# Interface mutations in a minibinder designed against CopC

Target, the copper resistance protein CopC from Roseovarius: MKYLFLFMALALYPLAATAHSAIQETTPLDGAVLLEAPAEIGLNFTDKLRLTAVKARHSNGETQSINLGDYKGFEAEFVFPMQPMGAGSYEVEWRGLGMDGHAMQGTFTFEVE

Starting design, a 72-residue minibinder: SAYAEAQEAFERDLDALRARPEASDDEIRRMFVRASDRYLSAVEDLLTDEEYQEKLEANFDGLEEFMRERNQ

Modelled complex:
């Protein structure tokens, strides 16, 4: 009976398990609107993968490729420094290989006012 | 050099995969990823960060190329 009430209370915890198939959560959250560009970005995946590329694009045309050298093997949680590119829209694209041998990729966005 | 030895070991691993026409695509994919993980681990301290990053990106593209050639 405790789990039934806990299950109803958990309806108030909308984790974005459905955001993108492989990804559980990003920092900033996908679609966030911020007052300042973040100094770091975070990627939390549902399952472990080897990231092969992470790239940030700004609406002003600037791009940066994120150094992945500090992460070895297969991980589920990643935090990277990012150079602020000022106010505007940011799109972060990631690519990786799952341990099952399937390629995965996705994007998330945030805006800086 | 240690880099050349790692490259040759990876090529031997890929040749072993090519010799398994009876294996399923999923099994080959898993074995490719494990072979590439051994390769990347062997070279991570031998390459600059930029060179290592290039290998990571090539690994992503290389798996699908390998599977395409296998299934022709």

The site comprised several CopC strands and their adjoining loops. Target Thr52, Gly96, Leu97 and Ala103 formed a largely nonpolar patch, with the basic target residues Arg50, Lys72 and Arg95 nearby. The binder met this surface with its second and third helices.

All structures and outcomes described here were computed, and statements about binding reflect the quality of a modelled interface, untested by experiment.

## 1. Threonine in place of Phe60

Threonine in place of Phe60 reduced predicted binding. From helix 3, the phenylalanine had rested against target Thr52, Arg95, Gly96, Leu97 and Ala103, whereas this candidate could not be placed reliably. A short, polar side chain probably covered the patch poorly.

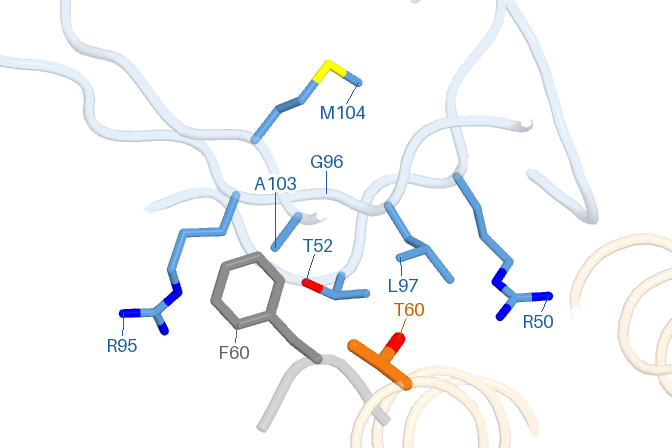
Threonine (orange) in place of binder Phe60 (gray), with target residues in blue, including Thr52, Arg95, Leu97 and Ala103. Dashes in these pictures mark polar contacts in a single prediction; the text follows the consensus of the predictions, so the two can differ.

## 2. Valine in place of Lys55

Predicted binding was essentially unchanged with valine in place of binder Lys55. Neither side chain made a lasting contact with CopC from this helix 3 position, so the starting design remained the baseline.

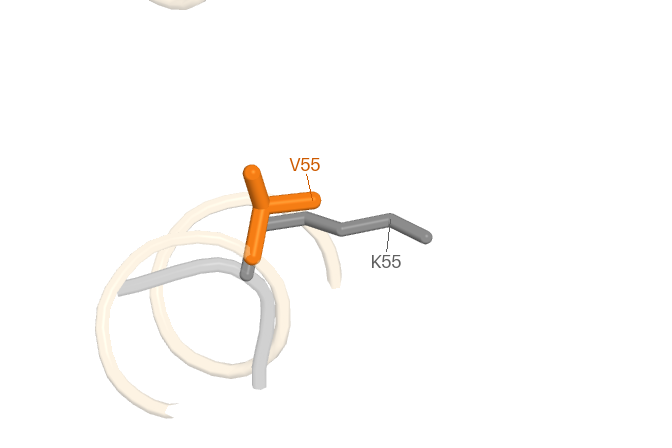
Valine in place of binder Lys55, with no target residue near enough to be drawn.

## 3. Leucine in place of Phe60

Leucine in place of Phe60 strengthened the modelled interaction and was carried forward. It lost the ring's contact with target Arg95 but still lay against target Thr52, Gly96, Leu97 and Ala103. Binder Val33 also exchanged target Gly101 for Leu97, and binder Glu57 reached target Thr52. Leucine may have kept the nonpolar cover that threonine lacked while letting the helices settle better than phenylalanine did.

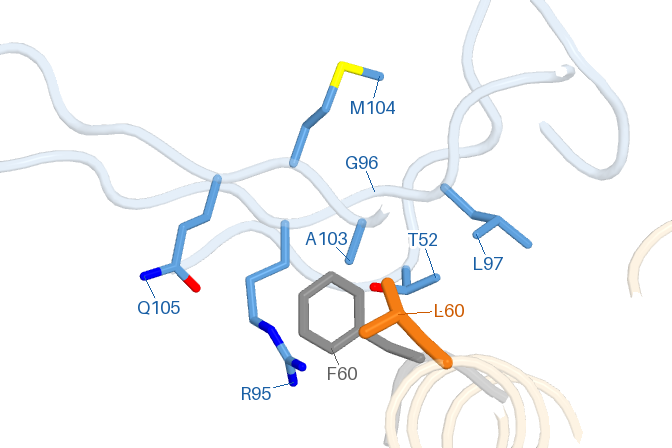
Leucine in place of binder Phe60, beside target Thr52, Gly96, Leu97 and Ala103.

## 4. Phenylalanine in place of Asp37

With phenylalanine in place of Asp37, predicted binding was greatly reduced. The aspartate, on helix 2, had formed a salt bridge with target Arg50, and the candidate found no dependable binding arrangement. Losing the charge pair and adding a bulky ring could both have contributed.

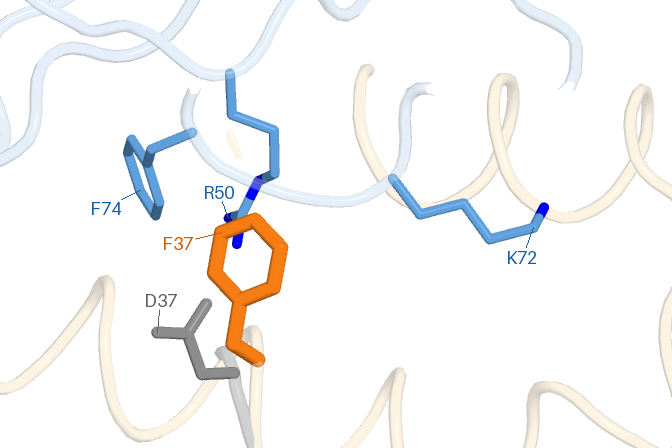
Phenylalanine in place of binder Asp37, overlaid on the baseline pose near target Arg50, Lys72 and Phe74.

## 5. Alanine in place of Leu56

Alanine in place of Leu56 improved predicted binding, giving a new baseline. The leucine, on helix 3, had touched target Arg50 and Thr52, and alanine kept only the latter contact. Binder Glu57 gained a salt bridge to target Arg95 while leaving target Ala53, and binder Leu63 left target Gly101. A large nonpolar group may have been a poor neighbour for the target's charged Arg50.

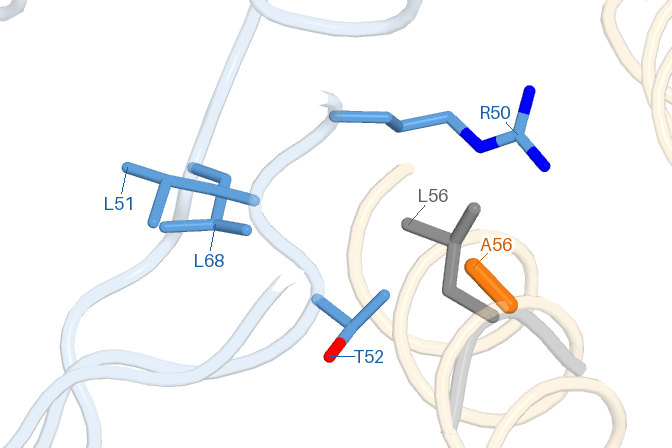
Alanine in place of binder Leu56, near target Arg50, Thr52 and Leu68.

## 6. Histidine in place of Asp26, tryptophan in place of Ser36

Histidine in place of Asp26, together with tryptophan in place of Ser36, weakened the modelled interaction. Both lay on helix 2. Asp26 had only grazed target His102, and histidine made no stable contact. Tryptophan traded the serine's hydrogen bond to target Arg50 for packing against target Arg50, Thr52 and Leu97, while binder Val33 and Leu60 lost target Leu97 and Ala103, respectively. The ring may have disturbed the existing fit, although neither mutation was tested alone.

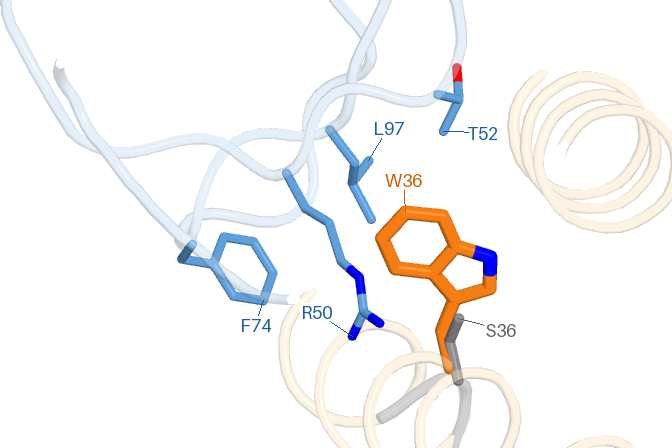
Tryptophan in place of binder Ser36, with target Arg50, Thr52, Phe74 and Leu97.

## 7. Tryptophan in place of Asp49

The modelled interaction became much weaker with tryptophan in place of Asp49. This helix 3 aspartate had touched target Gly69 and formed a salt bridge with target Lys72. Tryptophan instead leaned on target Ile66 and Asn67, and a bridge from binder Glu64 to target Arg95 also disappeared. The new loop contacts apparently could not make up for the lost charge pairs.

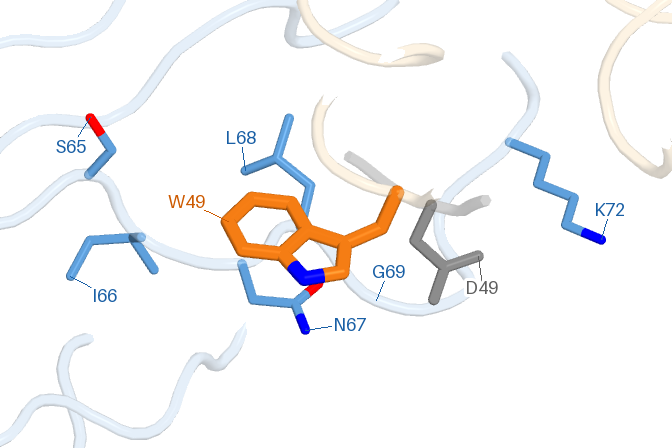
Tryptophan in place of binder Asp49, alongside target Ile66, Asn67, Gly69 and Lys72.

## 8. Asparagine in place of Arg12, glutamate in place of Ala56

Asparagine in place of Arg12 and glutamate in place of Ala56 together improved predicted binding, and both entered the baseline. Position 12, on helix 1, had no persistent contact with CopC before or after. Glutamate kept alanine's contact with target Thr52 and added packing and a salt bridge to target Arg50.

Binder Tyr52 also gained a hydrogen bond to that arginine, and binder Gln53 switched its hydrogen bond from the backbone of target Ile66 to that of target Thr52. The new charge pair was the likelier cause of the gain, but the two mutations were not separated.

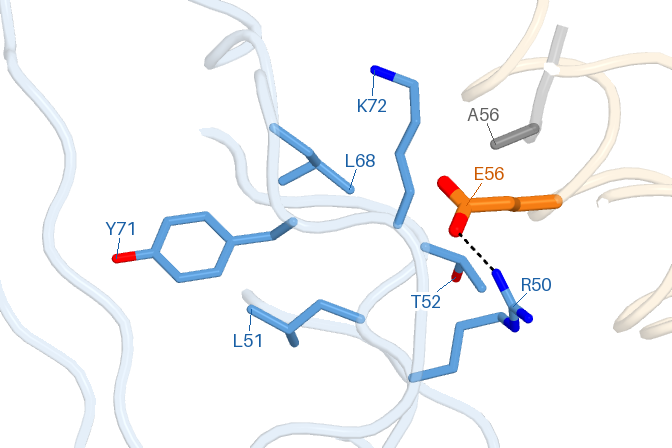
Glutamate in place of binder Ala56, near target Arg50, Thr52 and Leu68.

## 9. Isoleucine in place of Glu44, tyrosine in place of Glu56

Combining isoleucine in place of Glu44 with tyrosine in place of Glu56 sharply reduced predicted binding. Glu44, on helix 2, had lain against target Lys72, and Glu56 had paired with target Arg50. The candidate's position on CopC was uncertain. Removing two acids from a basic surface plausibly explained the decline, though each mutation's share was unknown.

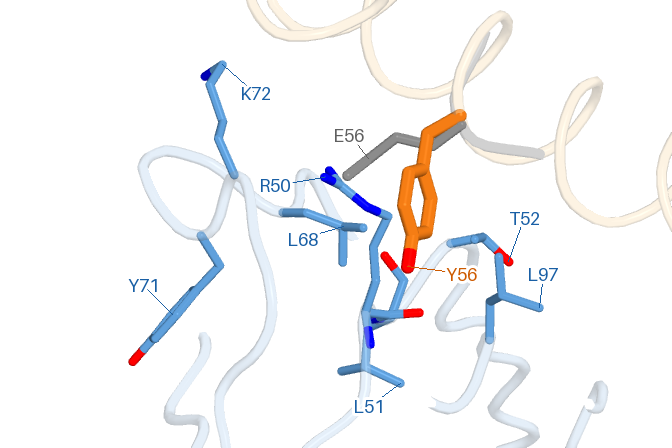
Tyrosine in place of binder Glu56, superimposed on the baseline pose beside target Arg50, Thr52 and Leu68.

## 10. Tryptophan in place of Glu57

Tryptophan in place of Glu57 made the modelled interaction far weaker. The glutamate had linked helix 3 to target Arg95 through a salt bridge, which an uncharged ring cannot form. No reliable complex emerged, so the bridge's role could only be inferred.

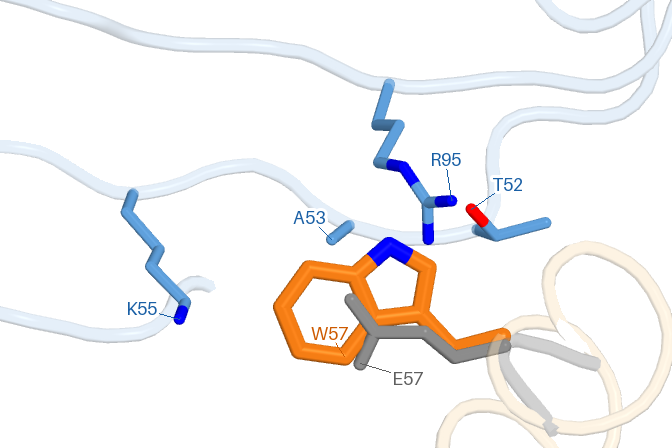
Tryptophan in place of binder Glu57, laid onto the baseline pose near target Thr52, Ala53 and Arg95.

## 11. Aspartate in place of Glu56

Aspartate in place of Glu56 left predicted binding about the same, and the baseline kept glutamate. The shorter acid preserved the salt bridge to target Arg50 and the packing against target Arg50 and Thr52. Surrounding contacts shifted, with binder Ser36 replacing binder Tyr52 as a hydrogen-bond partner of the arginine. Charge seemed to matter more here than exact length.

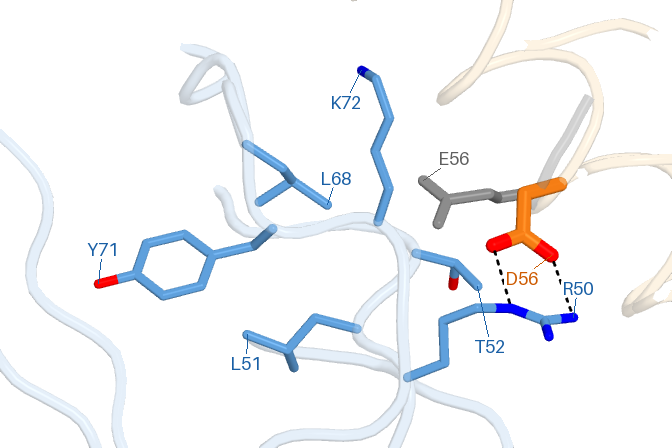
Aspartate in place of binder Glu56, with target Arg50, Thr52 and Leu68.

## 12. Leucine in place of Glu57

Predicted binding fell steeply with leucine in place of Glu57. The mutation removed the acid that had paired with target Arg95, and the binder could not be positioned with confidence. Since leucine and tryptophan fared alike, loss of charge was a more likely cause than bulk alone.

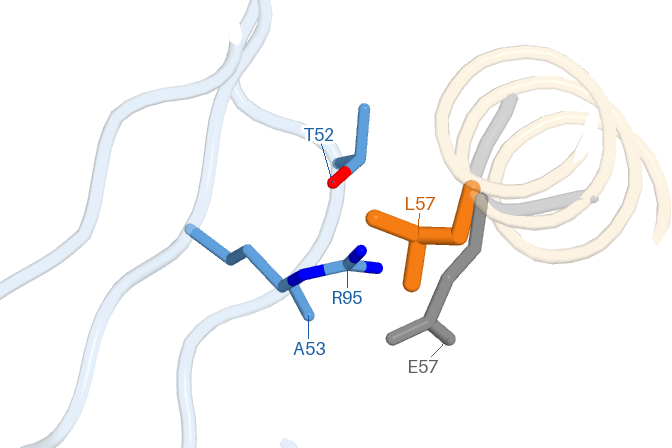
Leucine in place of binder Glu57, overlaid on the baseline pose beside target Thr52, Ala53 and Arg95.

## 13. Phenylalanine in place of Glu64

Phenylalanine in place of Glu64 greatly weakened the modelled interaction. The glutamate, on helix 3, had touched target Ala103, but the ring found no regular partner. Binder Arg29 also lost its hydrogen bond to the backbone of target Gly101, while binder Arg30 gained contact with target Asp100. These modest changes did not fully explain so large a decline.

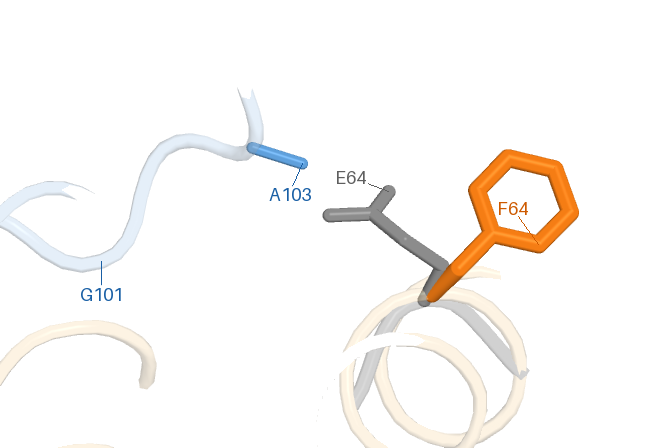
Phenylalanine in place of binder Glu64, near target Gly101 and Ala103.

## 14. Tyrosine in place of Gln53

The candidate with tyrosine in place of Gln53 had much lower predicted binding. From helix 3, glutamine had touched target Leu68 and hydrogen-bonded to the backbone of target Thr52. Tyrosine kept the first contact, reached target Lys72 and bonded instead to the backbone of target Gly69 and Tyr71, while binder Leu63 lost target Gly101. Bonds to a loop may have anchored the helix less well than the bond to a strand.

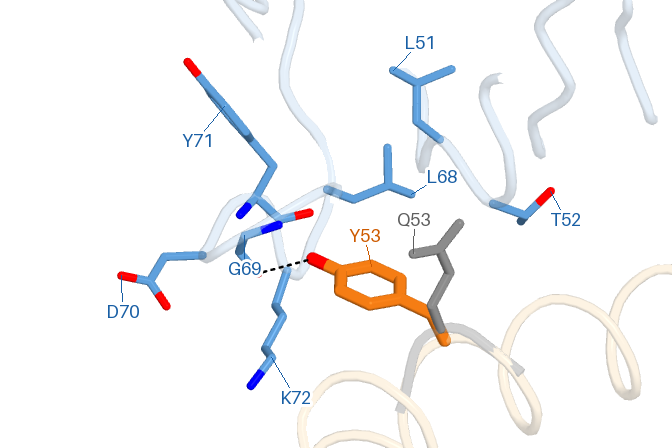
Tyrosine in place of binder Gln53, among target Thr52, Leu68, Gly69, Tyr71 and Lys72.

## 15. Asparagine in place of Val33

Asparagine in place of Val33 reduced predicted binding by a wide margin. The valine, on helix 2, had nestled against target Phe74 and Leu97. Asparagine lost the phenylalanine, touched target Leu97 and Gly101, and hydrogen-bonded to the backbone of target Gly98 and Met99. Those bonds probably did not repay the lost hydrophobic packing and the cost of taking an amide out of water.

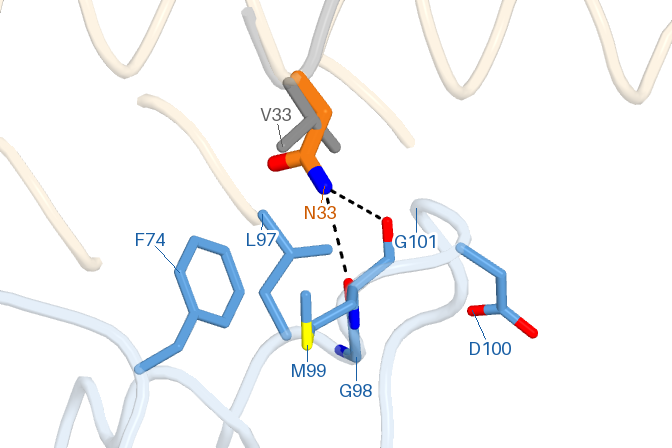
Asparagine in place of binder Val33, beside target Phe74, Leu97, Gly98 and Met99.

## 16. Asparagine in place of Asp37

With asparagine in place of Asp37, the modelled interaction was far weaker. The salt bridge to target Arg50 became a hydrogen bond. Binder Ser36 gained a bond to that arginine, but binder Tyr52 and Gln53 lost their hydrogen bonds and binder Val33 left target Phe74. Because asparagine nearly matches aspartate in shape, this result and the phenylalanine candidate together suggested a need for negative charge.

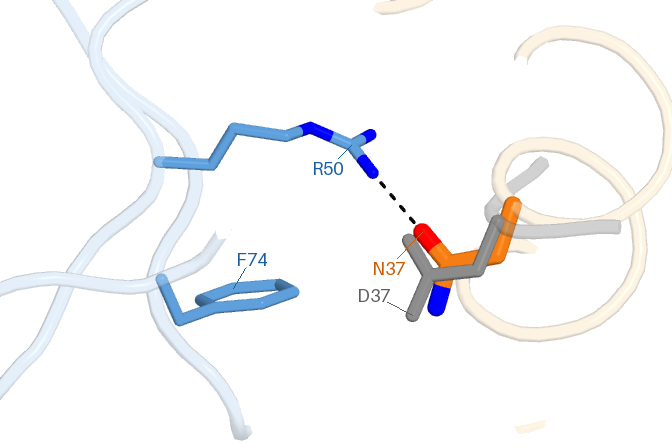
Asparagine in place of binder Asp37, with target Arg50 and Phe74.

## 17. Tryptophan in place of Asp26, alanine in place of Leu60

Tryptophan in place of Asp26, paired with alanine in place of Leu60, greatly reduced predicted binding. Position 26 lost its marginal contact with target His102. Leucine had covered target Thr52, Arg95, Gly96, Leu97 and Ala103 in the baseline, whereas alanine merely brushed target Thr52 and Leu97. Poor cover of the patch was the probable cause, consistent with the threonine candidate, although the tryptophan could have contributed.

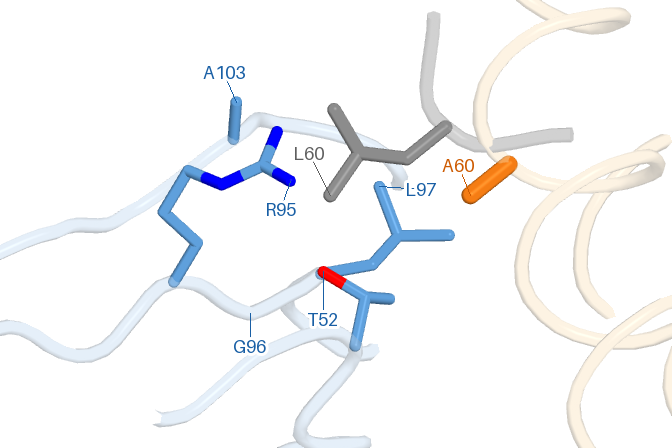
Alanine in place of binder Leu60, facing target Thr52, Arg95, Gly96, Leu97 and Ala103.

## The resulting design

Candidate 8 was the best overall: SAYAEAQEAFENDLDALRARPEASDDEIRRMFVRASDRYLSAVEDLLTDEEYQEKEEANLDGLEEFMRERNQ

It carried asparagine in place of Arg12, glutamate in place of Leu56 and leucine in place of Phe60. Its predicted binding was greatly improved over the start, and its interface was modelled with confidence.

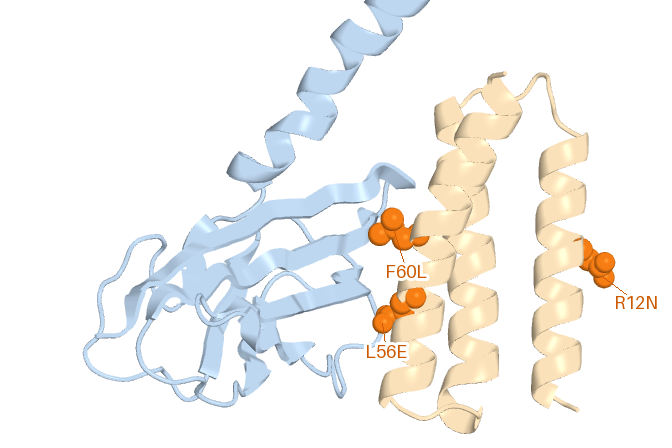
The final complex, with CopC in pale blue, the binder in pale orange and side chains that differ from the start as orange spheres.

## What the predictions favored

The predictions favored a nonpolar centre bordered by acids. At the centre, binder Val33 covered target Phe74 and Leu97, and leucine at binder position 60 suited the strand patch better than the larger or smaller residues tried. Around them, target Arg50 was best met by aspartate at binder position 37 and either acid at 56, target Lys72 by binder Asp49, and target Arg95 by binder Glu57. Glutamine at binder position 53, bonded to strand backbone, and glutamate at 64 were each preferred to an aromatic replacement. Binder Arg29, Tyr52 and Asp61 also made polar contacts but were never varied.

The changes to avoid, according to these models, were neutralizing the acids that faced basic target residues, making the central side chains small or polar, and putting large aromatic rings in place of polar interface residues, even where the rings made new contacts.